# Side-chain swaps in a nanobody against a sigma-70 family factor

The target is a sigma-70 family RNA polymerase sigma factor.

Target sequence: MTAAPGPGPRNGPPLGSRPARAPSDGRDPHDPGVSLARAALAGDTLAIQDLLAHLAPYVARICGPIALDDGPDAAQEALVAVFRSLRTLREPAALYGWTRAIAVREAVRVARRAARARPAELADLPAPDDPELAADIRDVLTRLSPEHRAVLVLRDLEGLDERAASRLLDIPAGTVKSRLHRARESFRKAWSA

Starting nanobody sequence: QVQLQESGGGLVQPGGSLRLSCAASGSVSSFLFAGWYRQTPGNQRELVATIDSDGRADYADSLKGRFTISRENAENTVYLQMNSLKPEDTAIYYCKYLLIGSRRPYADYWGQGTQVTVSS

Computed backbone of the complex, before any changes:
Amino acid sequence: MTAAPGPGPRNGPPLGSRPARAPSDGRDPHDPGVSLARAALAGDTLAIQDLLAHLAPYVARICGPIALDDGPDAAQEALVAVFRSLRTLREPAALYGWTRAIAVREAVRVARRAARARPAELADLPAPDDPELAADIRDVLTRLSPEHRAVLVLRDLEGLDERAASRLLDIPAGTVKSRLHRARESFRKAWSA
Amino acid sequence: QVQLQESGGGLVQPGGSLRLSCAASGSVSSFLFAGWYRQTPGNQRELVATIDSDGRADYADSLKGRFTISRENAENTVYLQMNSLKPEDTAIYYCKYLLIGSRRPYADYWGQGTQVTVSS
Repeated sequence: MTAAPGPGPRNGPPLGSRPARAPSDGRDPHDPGVSLARAALAGDTLAIQDLLAHLAPYVARICGPIALDDGPDAAQEALVAVFRSLRTLREPAALYGWTRAIAVREAVRVARRAARARPAELADLPAPDDPELAADIRDVLTRLSPEHRAVLVLRDLEGLDERAASRLLDIPAGTVKSRLHRARESFRKAWSA
Repeated sequence: QVQLQESGGGLVQPGGSLRLSCAASGSVSSFLFAGWYRQTPGNQRELVATIDSDGRADYADSLKGRFTISRENAENTVYLQMNSLKPEDTAIYYCKYLLIGSRRPYADYWGQGTQVTVSS
């Protein structure tokens, strides 16, 4: 059985990772999202609403490249999961890594469900515009599986190393490595055409 | 914001060599992919070579062995070494980067092009 996801990937990516991809840097203890998480965990129910509104753009940025046409639905489901799971956030500083784990898992789940229900002909329908993802890049991403898109997001956009991505996706590190290689080659082929 | 500047083009005799460079300016930490393309009048740009962030290179089949793409990590610069040049290599050469940005997940940038002319 695959190793259980660990809390390590949510608590700051390894050195050499890209700068924070959230609307703010979770390393700052005065970051607005971290401050809202602190208040929410202390029992401030108004802070919960503000926290979810603060996280929504970050969640959408993660879900969009993974779930494409279903990105908005995936983001909504991810925010619901964040709300339901808020008490599992052990400390406010872990907010963005913890949110990322939820968002990626929900986006893959939603994308897998949609792929099984949607024939290839319907996949050619015009997708809603996503101001965070250029149309030509969106077209390239549609040619990859949700699993390949998730690995690209975690490794290339969020900067997680193989071990951190392995823990988040609950798959062996060797699988992360091979999946990333195949996903990048497919992406490069479509991008360079 | 981000601008790509090609250099190294010019006039060269058949059999000669040129080294093109493409430097990215602005707040750029890395690229996911970079590539060189070329274009003759009246035709679409055609791929010459690509390189990924790990240094893996891929080439158009007709150009293997004569052209080498490489990168210099410290300066976000990509090079195209062109050897054994032939008149049919005459074209405008463009670089293209796929950058990973904090405002957009992925962004394409093109250079303005540099002329390579191979003639006796």

All structures and binding effects described here are model predictions, not experimental findings.

## L32I

L32I probably leaves the binder holding the target far less tightly, according to the prediction. In the starting design, which serves as the first template, CDR1 residue L32 rests against target D156 and F187. The variant cannot be placed reliably on the target. Isoleucine branches closer to the backbone and may fit these surroundings poorly.

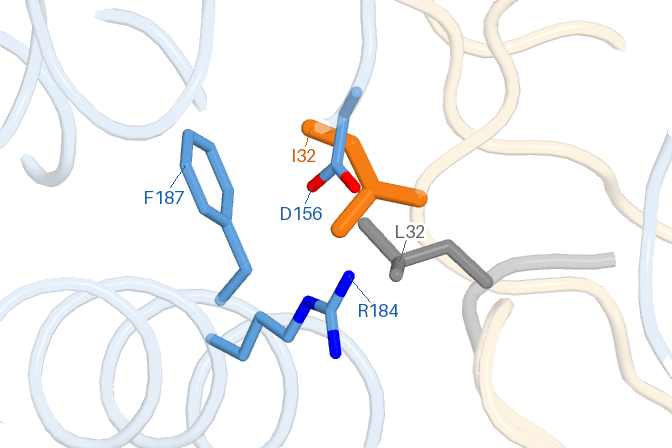
L32I, with the old side chain in gray, the new one in orange, and target D156, R184 and F187 in blue. Each close-up shows one of several predicted models, with close polar atoms joined by dashes; the discussion ignores those that don't recur across predictions.

## D58S

Consider D58S, which is predicted to worsen binding greatly. D58 in the binder's CDR2 only grazes target R188, yet the serine variant has no dependable binding mode. Lost attraction to the arginine may contribute, but so slight a contact does not explain the size of the effect.

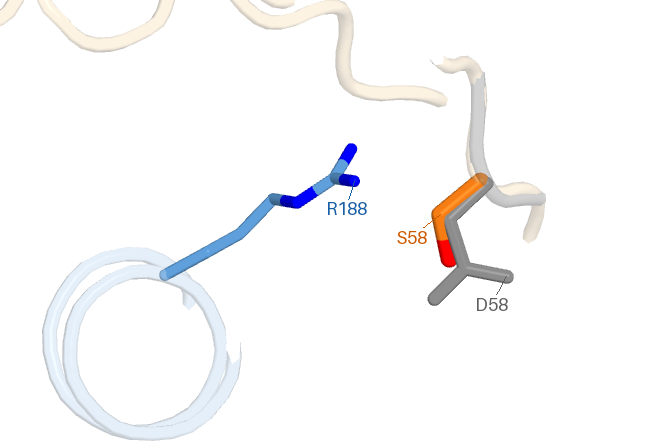
D58S, overlaid on the template's pose beside target R188.

## L98Y

With L98Y, the binder's computed affinity falls steeply. CDR3 residue L98 lies against target F187 and W191, and no convincing complex emerges with tyrosine. The larger, rigid ring and its hydroxyl may be hard to accommodate against these aromatic side chains.

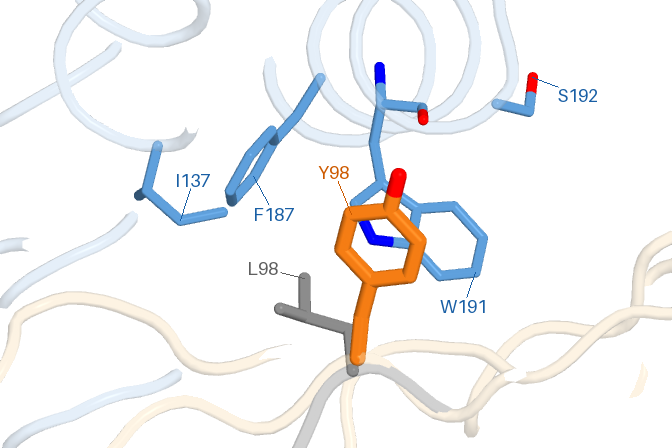
L98Y, overlaid on the template's pose with target I137, F187, W191 and S192.

## L98K

Introduced into the template, L98K produces a large predicted loss in binding. The variant's placement is again uncertain. Lysine would bring a charge to the nonpolar contact with target F187 and W191, so both swaps at this position suggest a need for a moderately sized hydrophobic residue.

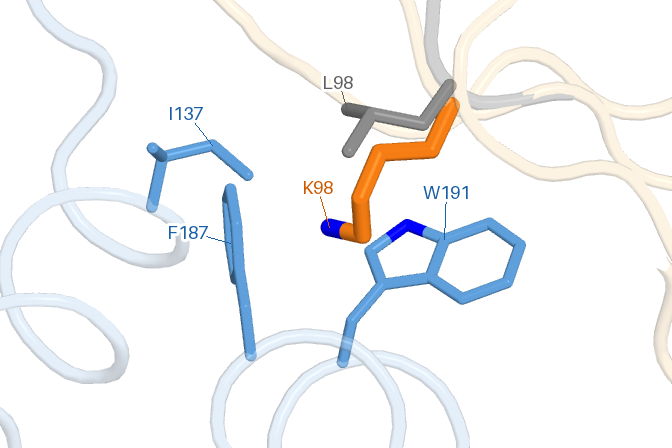
L98K, overlaid on the template's pose with target I137, F187 and W191.

## I51E

I51E is expected to leave the binder attached much more weakly. CDR2 residue I51 has only marginal contact with target R188, which does not explain why the variant lacks a credible pose. Glutamate may instead disturb hydrophobic packing within the nanobody.

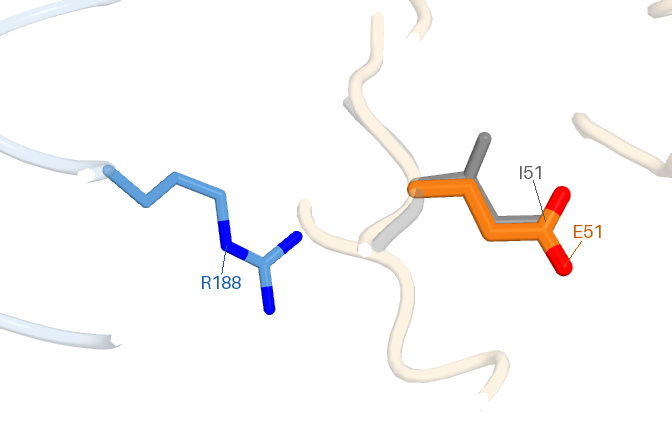
I51E, superimposed on the template's pose near target R188.

## P105K

P105K worsens modelled binding sharply. In the binder's CDR3, P105 sits against target L133 and L157, whereas the lysine variant finds no reliable position. The swap plausibly both loosens the loop and puts a charge beside two leucines.

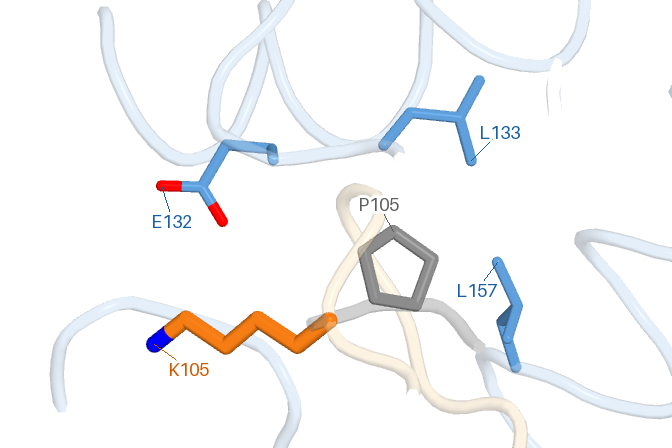
P105K, superimposed on the template's pose with target E132, L133 and L157.

## T50Y

When the binder is modified by T50Y, its predicted affinity drops far below the template's. The small CDR2 threonine lies against target R188, and the tyrosine variant yields no trustworthy complex. Its ring may need more room than the site offers.

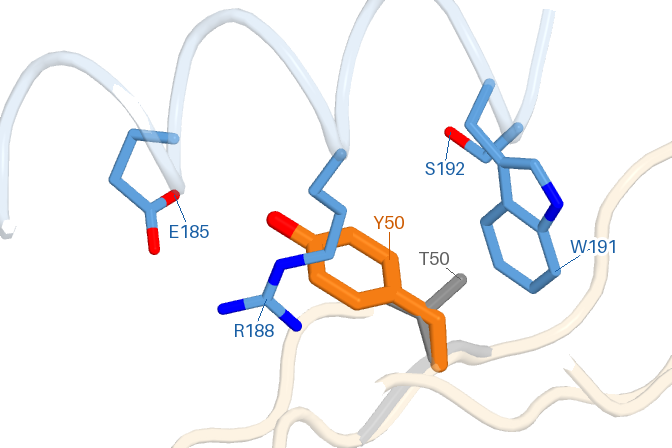
T50Y, superimposed on the template's pose with target E185, R188, W191 and S192.

## S53E

Placed in the template, S53E produces essentially no net change in predicted binding. CDR2 residue S53 only brushes target R184, while glutamate lies against it and forms salt bridges with both it and target R10. However, the new charge approaches the like-charged target D156, the binder shifts, and binder F33 loses contact with target R184. These effects may cancel, and the starting design remains the template.

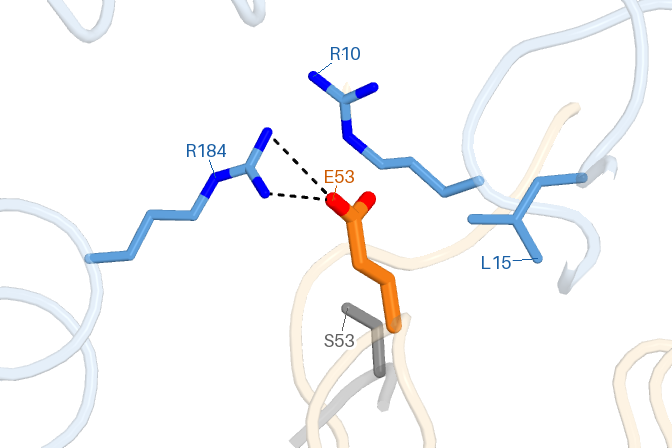
S53E with target R10, L15 and R184.

## L32I+I100F

L32I+I100F is predicted to leave the binder gripping the target far more tightly. In CDR3, F100 keeps the contacts of I100 with target D156 and L157 and adds target P65 and V153. Binder I32 retains target F187 but gives up D156. The pose moves, and binder L98 loses contact with target W191.

Because L32I alone is strongly unfavorable, the difference points to the phenyl ring, which probably fills a largely nonpolar patch more completely. I100F is not tested alone, so whether I32 helps alongside it is unknown. Both swaps enter the template.

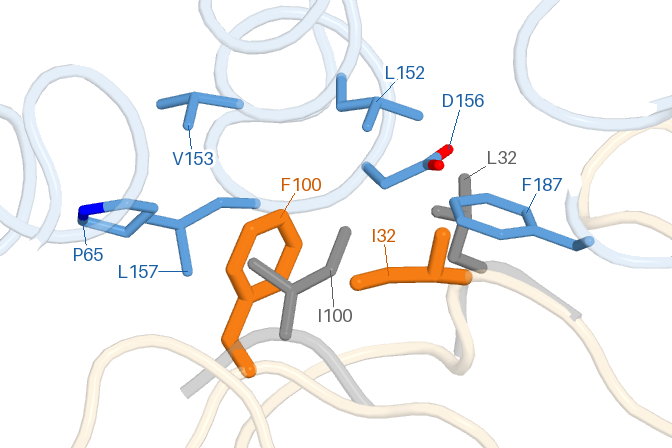
L32I+I100F, with the old binder overlaid on the new pose, among target P65, L152, V153, D156, L157 and F187.

## D52Y

Consider D52Y, which greatly weakens computed binding. In the new template, CDR2 residue D52 rests on target R184 and forms a salt bridge with it. The variant cannot be positioned with confidence, plausibly because tyrosine removes the complementary charge while adding bulk.

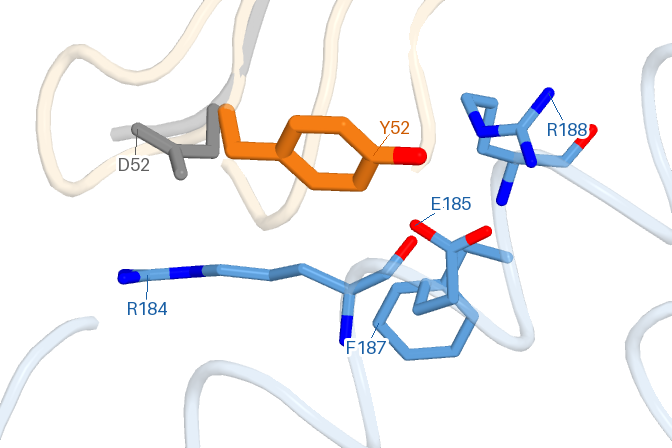
D52Y, overlaid on the template's pose with target R184, E185, F187 and R188.

## Y106F

With Y106F, predicted affinity falls sharply. Both rings at this CDR3 position contact target P65, L133 and L141, but only tyrosine can hydrogen-bond to the backbone of P65. Since those packing contacts survive, the hydroxyl appears to be an important anchor for the loop. The template keeps Y106.

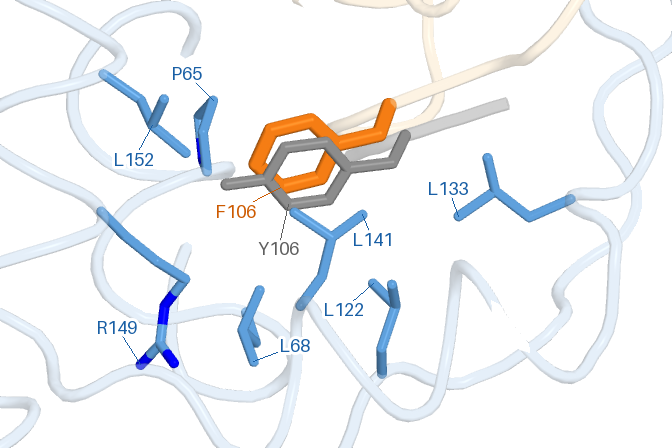
Y106F among target P65, L68, L122, L133, L141, R149 and L152.

## S30G

Introduced into the template, S30G produces a gain in predicted binding. CDR1 residue S30 scarcely reaches target D156, and glycine only skims target D156 and L157, so local contacts explain little. Elsewhere, binder L98 regains its contact with target W191. Glycine's backbone freedom may let the binder settle more comfortably, and the swap is carried forward.

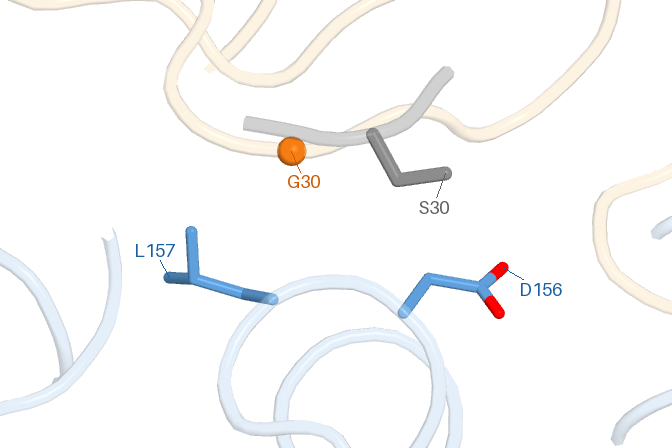
S30G beside target D156 and L157.

## F33M

F33M is expected to leave the binder bound more tightly. CDR1 residue F33 contacts target F187, R188 and W191, and methionine keeps only the two aromatic partners. The binder repositions, bringing its T50 against target W191. A flexible, nonpolar side chain may follow this surface better than a rigid ring does. M33 joins the template.

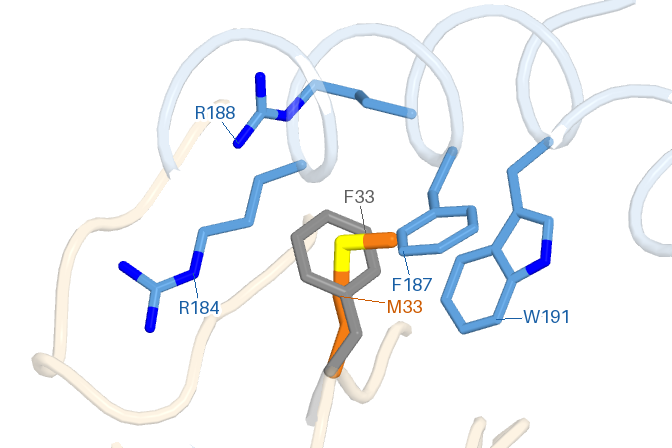
F33M with target R184, F187, R188 and W191.

## D108G

D108G severely worsens binding in the model. CDR3 residue D108 lies against target L133, shares a backbone-to-backbone hydrogen bond with target E132, and hydrogen-bonds to the backbone of target A134. Glycine hardly meets this loop. As the pose changes, binder L47 also loses target W191, and binder Y106 loses target L133. Aspartate seems to brace the wider interface and is retained.

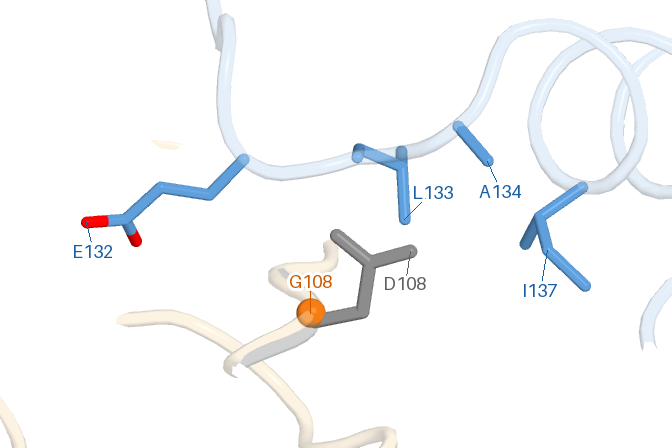
D108G with target E132, L133, A134 and I137.

## I32V+G35F

When I32V+G35F modifies the binder's CDR1, computed affinity falls a long way. Binder I32 contacts target L152 and F187, while binder G35 just reaches target W191. The variant has no well-defined bound arrangement. Valine may leave a gap, or phenylalanine may crowd the tryptophan, but the two effects cannot be separated. Neither swap is kept.

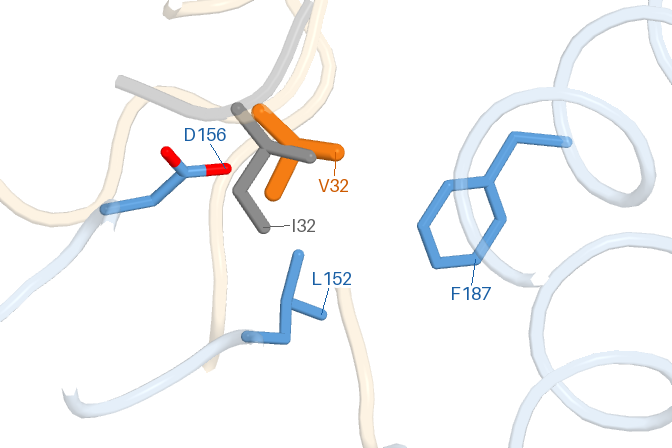
The I32V swap, overlaid on the template's pose with target L152, D156 and F187.

## Y97H

Added to the template, Y97H produces little net change in predicted binding. Both residues at this CDR3 position make only glancing contact with target W191, which may explain the tolerance even though the pose shifts. The template keeps Y97.

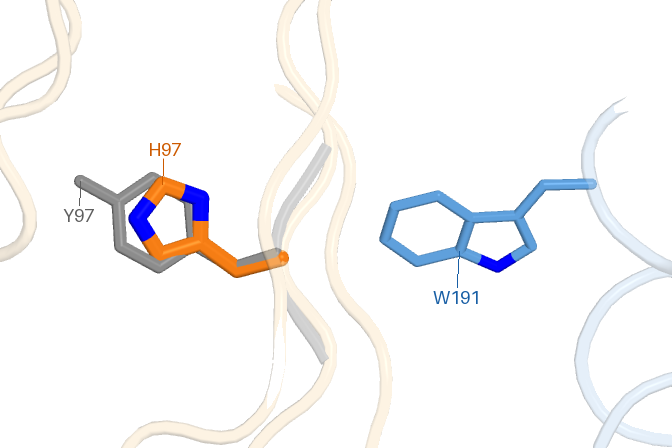
Y97H near target W191.

## R104K

R104K is predicted to leave the binder holding the target about as tightly. CDR3 residue R104 lies along target D130 and forms a salt bridge with it, and lysine preserves the bridge without the packing. The binder moves, and its T50 loses a hydrogen bond to target R188. Conserving the positive charge may be sufficient here, but the swap is not adopted.

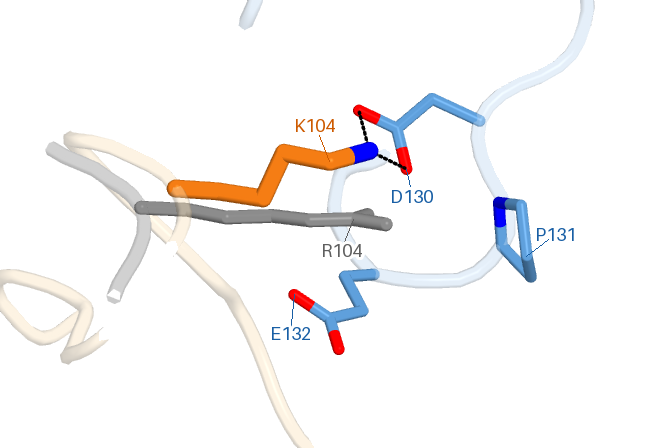
R104K with target D130, P131 and E132.

## S30G+L32I+F33M+I100F

The best design overall carries these four swaps. It has a confidently modelled interface and is predicted to bind far better than the starting nanobody.

Final sequence: QVQLQESGGGLVQPGGSLRLSCAASGSVSGFIMAGWYRQTPGNQRELVATIDSDGRADYADSLKGRFTISRENAENTVYLQMNSLKPEDTAIYYCKYLLFGSRRPYADYWGQGTQVTVSS

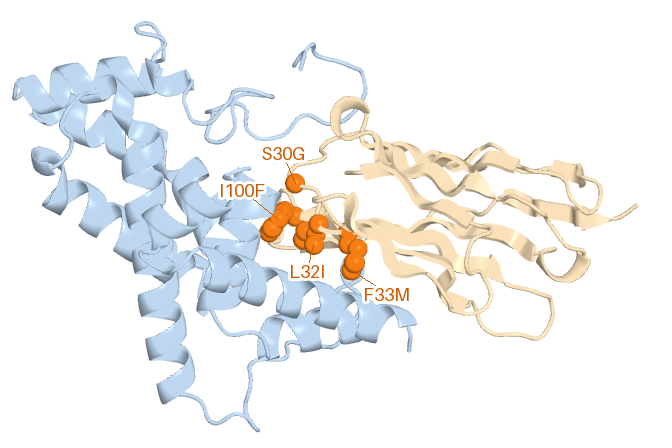
The whole final complex, with the target in pale blue, the binder in pale orange, and S30G, L32I, F33M and I100F as orange spheres.

The predictions favor a hydrophobic center with carefully matched shapes. Binder I32, M33 and L98 cover target F187, and the last two also meet target W191. Binder F100 supplies an aromatic ring spanning target P65, L152, V153, D156 and L157, and I32 is supported only in its company. Glycine is preferred to serine at binder position 30.

Around this center, the predictions favor specific polar anchors: an acidic binder residue 52 facing target R184, tyrosine at binder position 106 bonding to the backbone of target P65, and aspartate at binder position 108 holding the target's E132–A134 loop. Either arginine or lysine at binder position 104 can pair with target D130.

Judging from the starting template, the binder should avoid lysine at 98 or 105, tyrosine at 50 or 98, glutamate at 51 and serine at 58. The last two show that a residue with little direct contact can still matter greatly to predicted binding.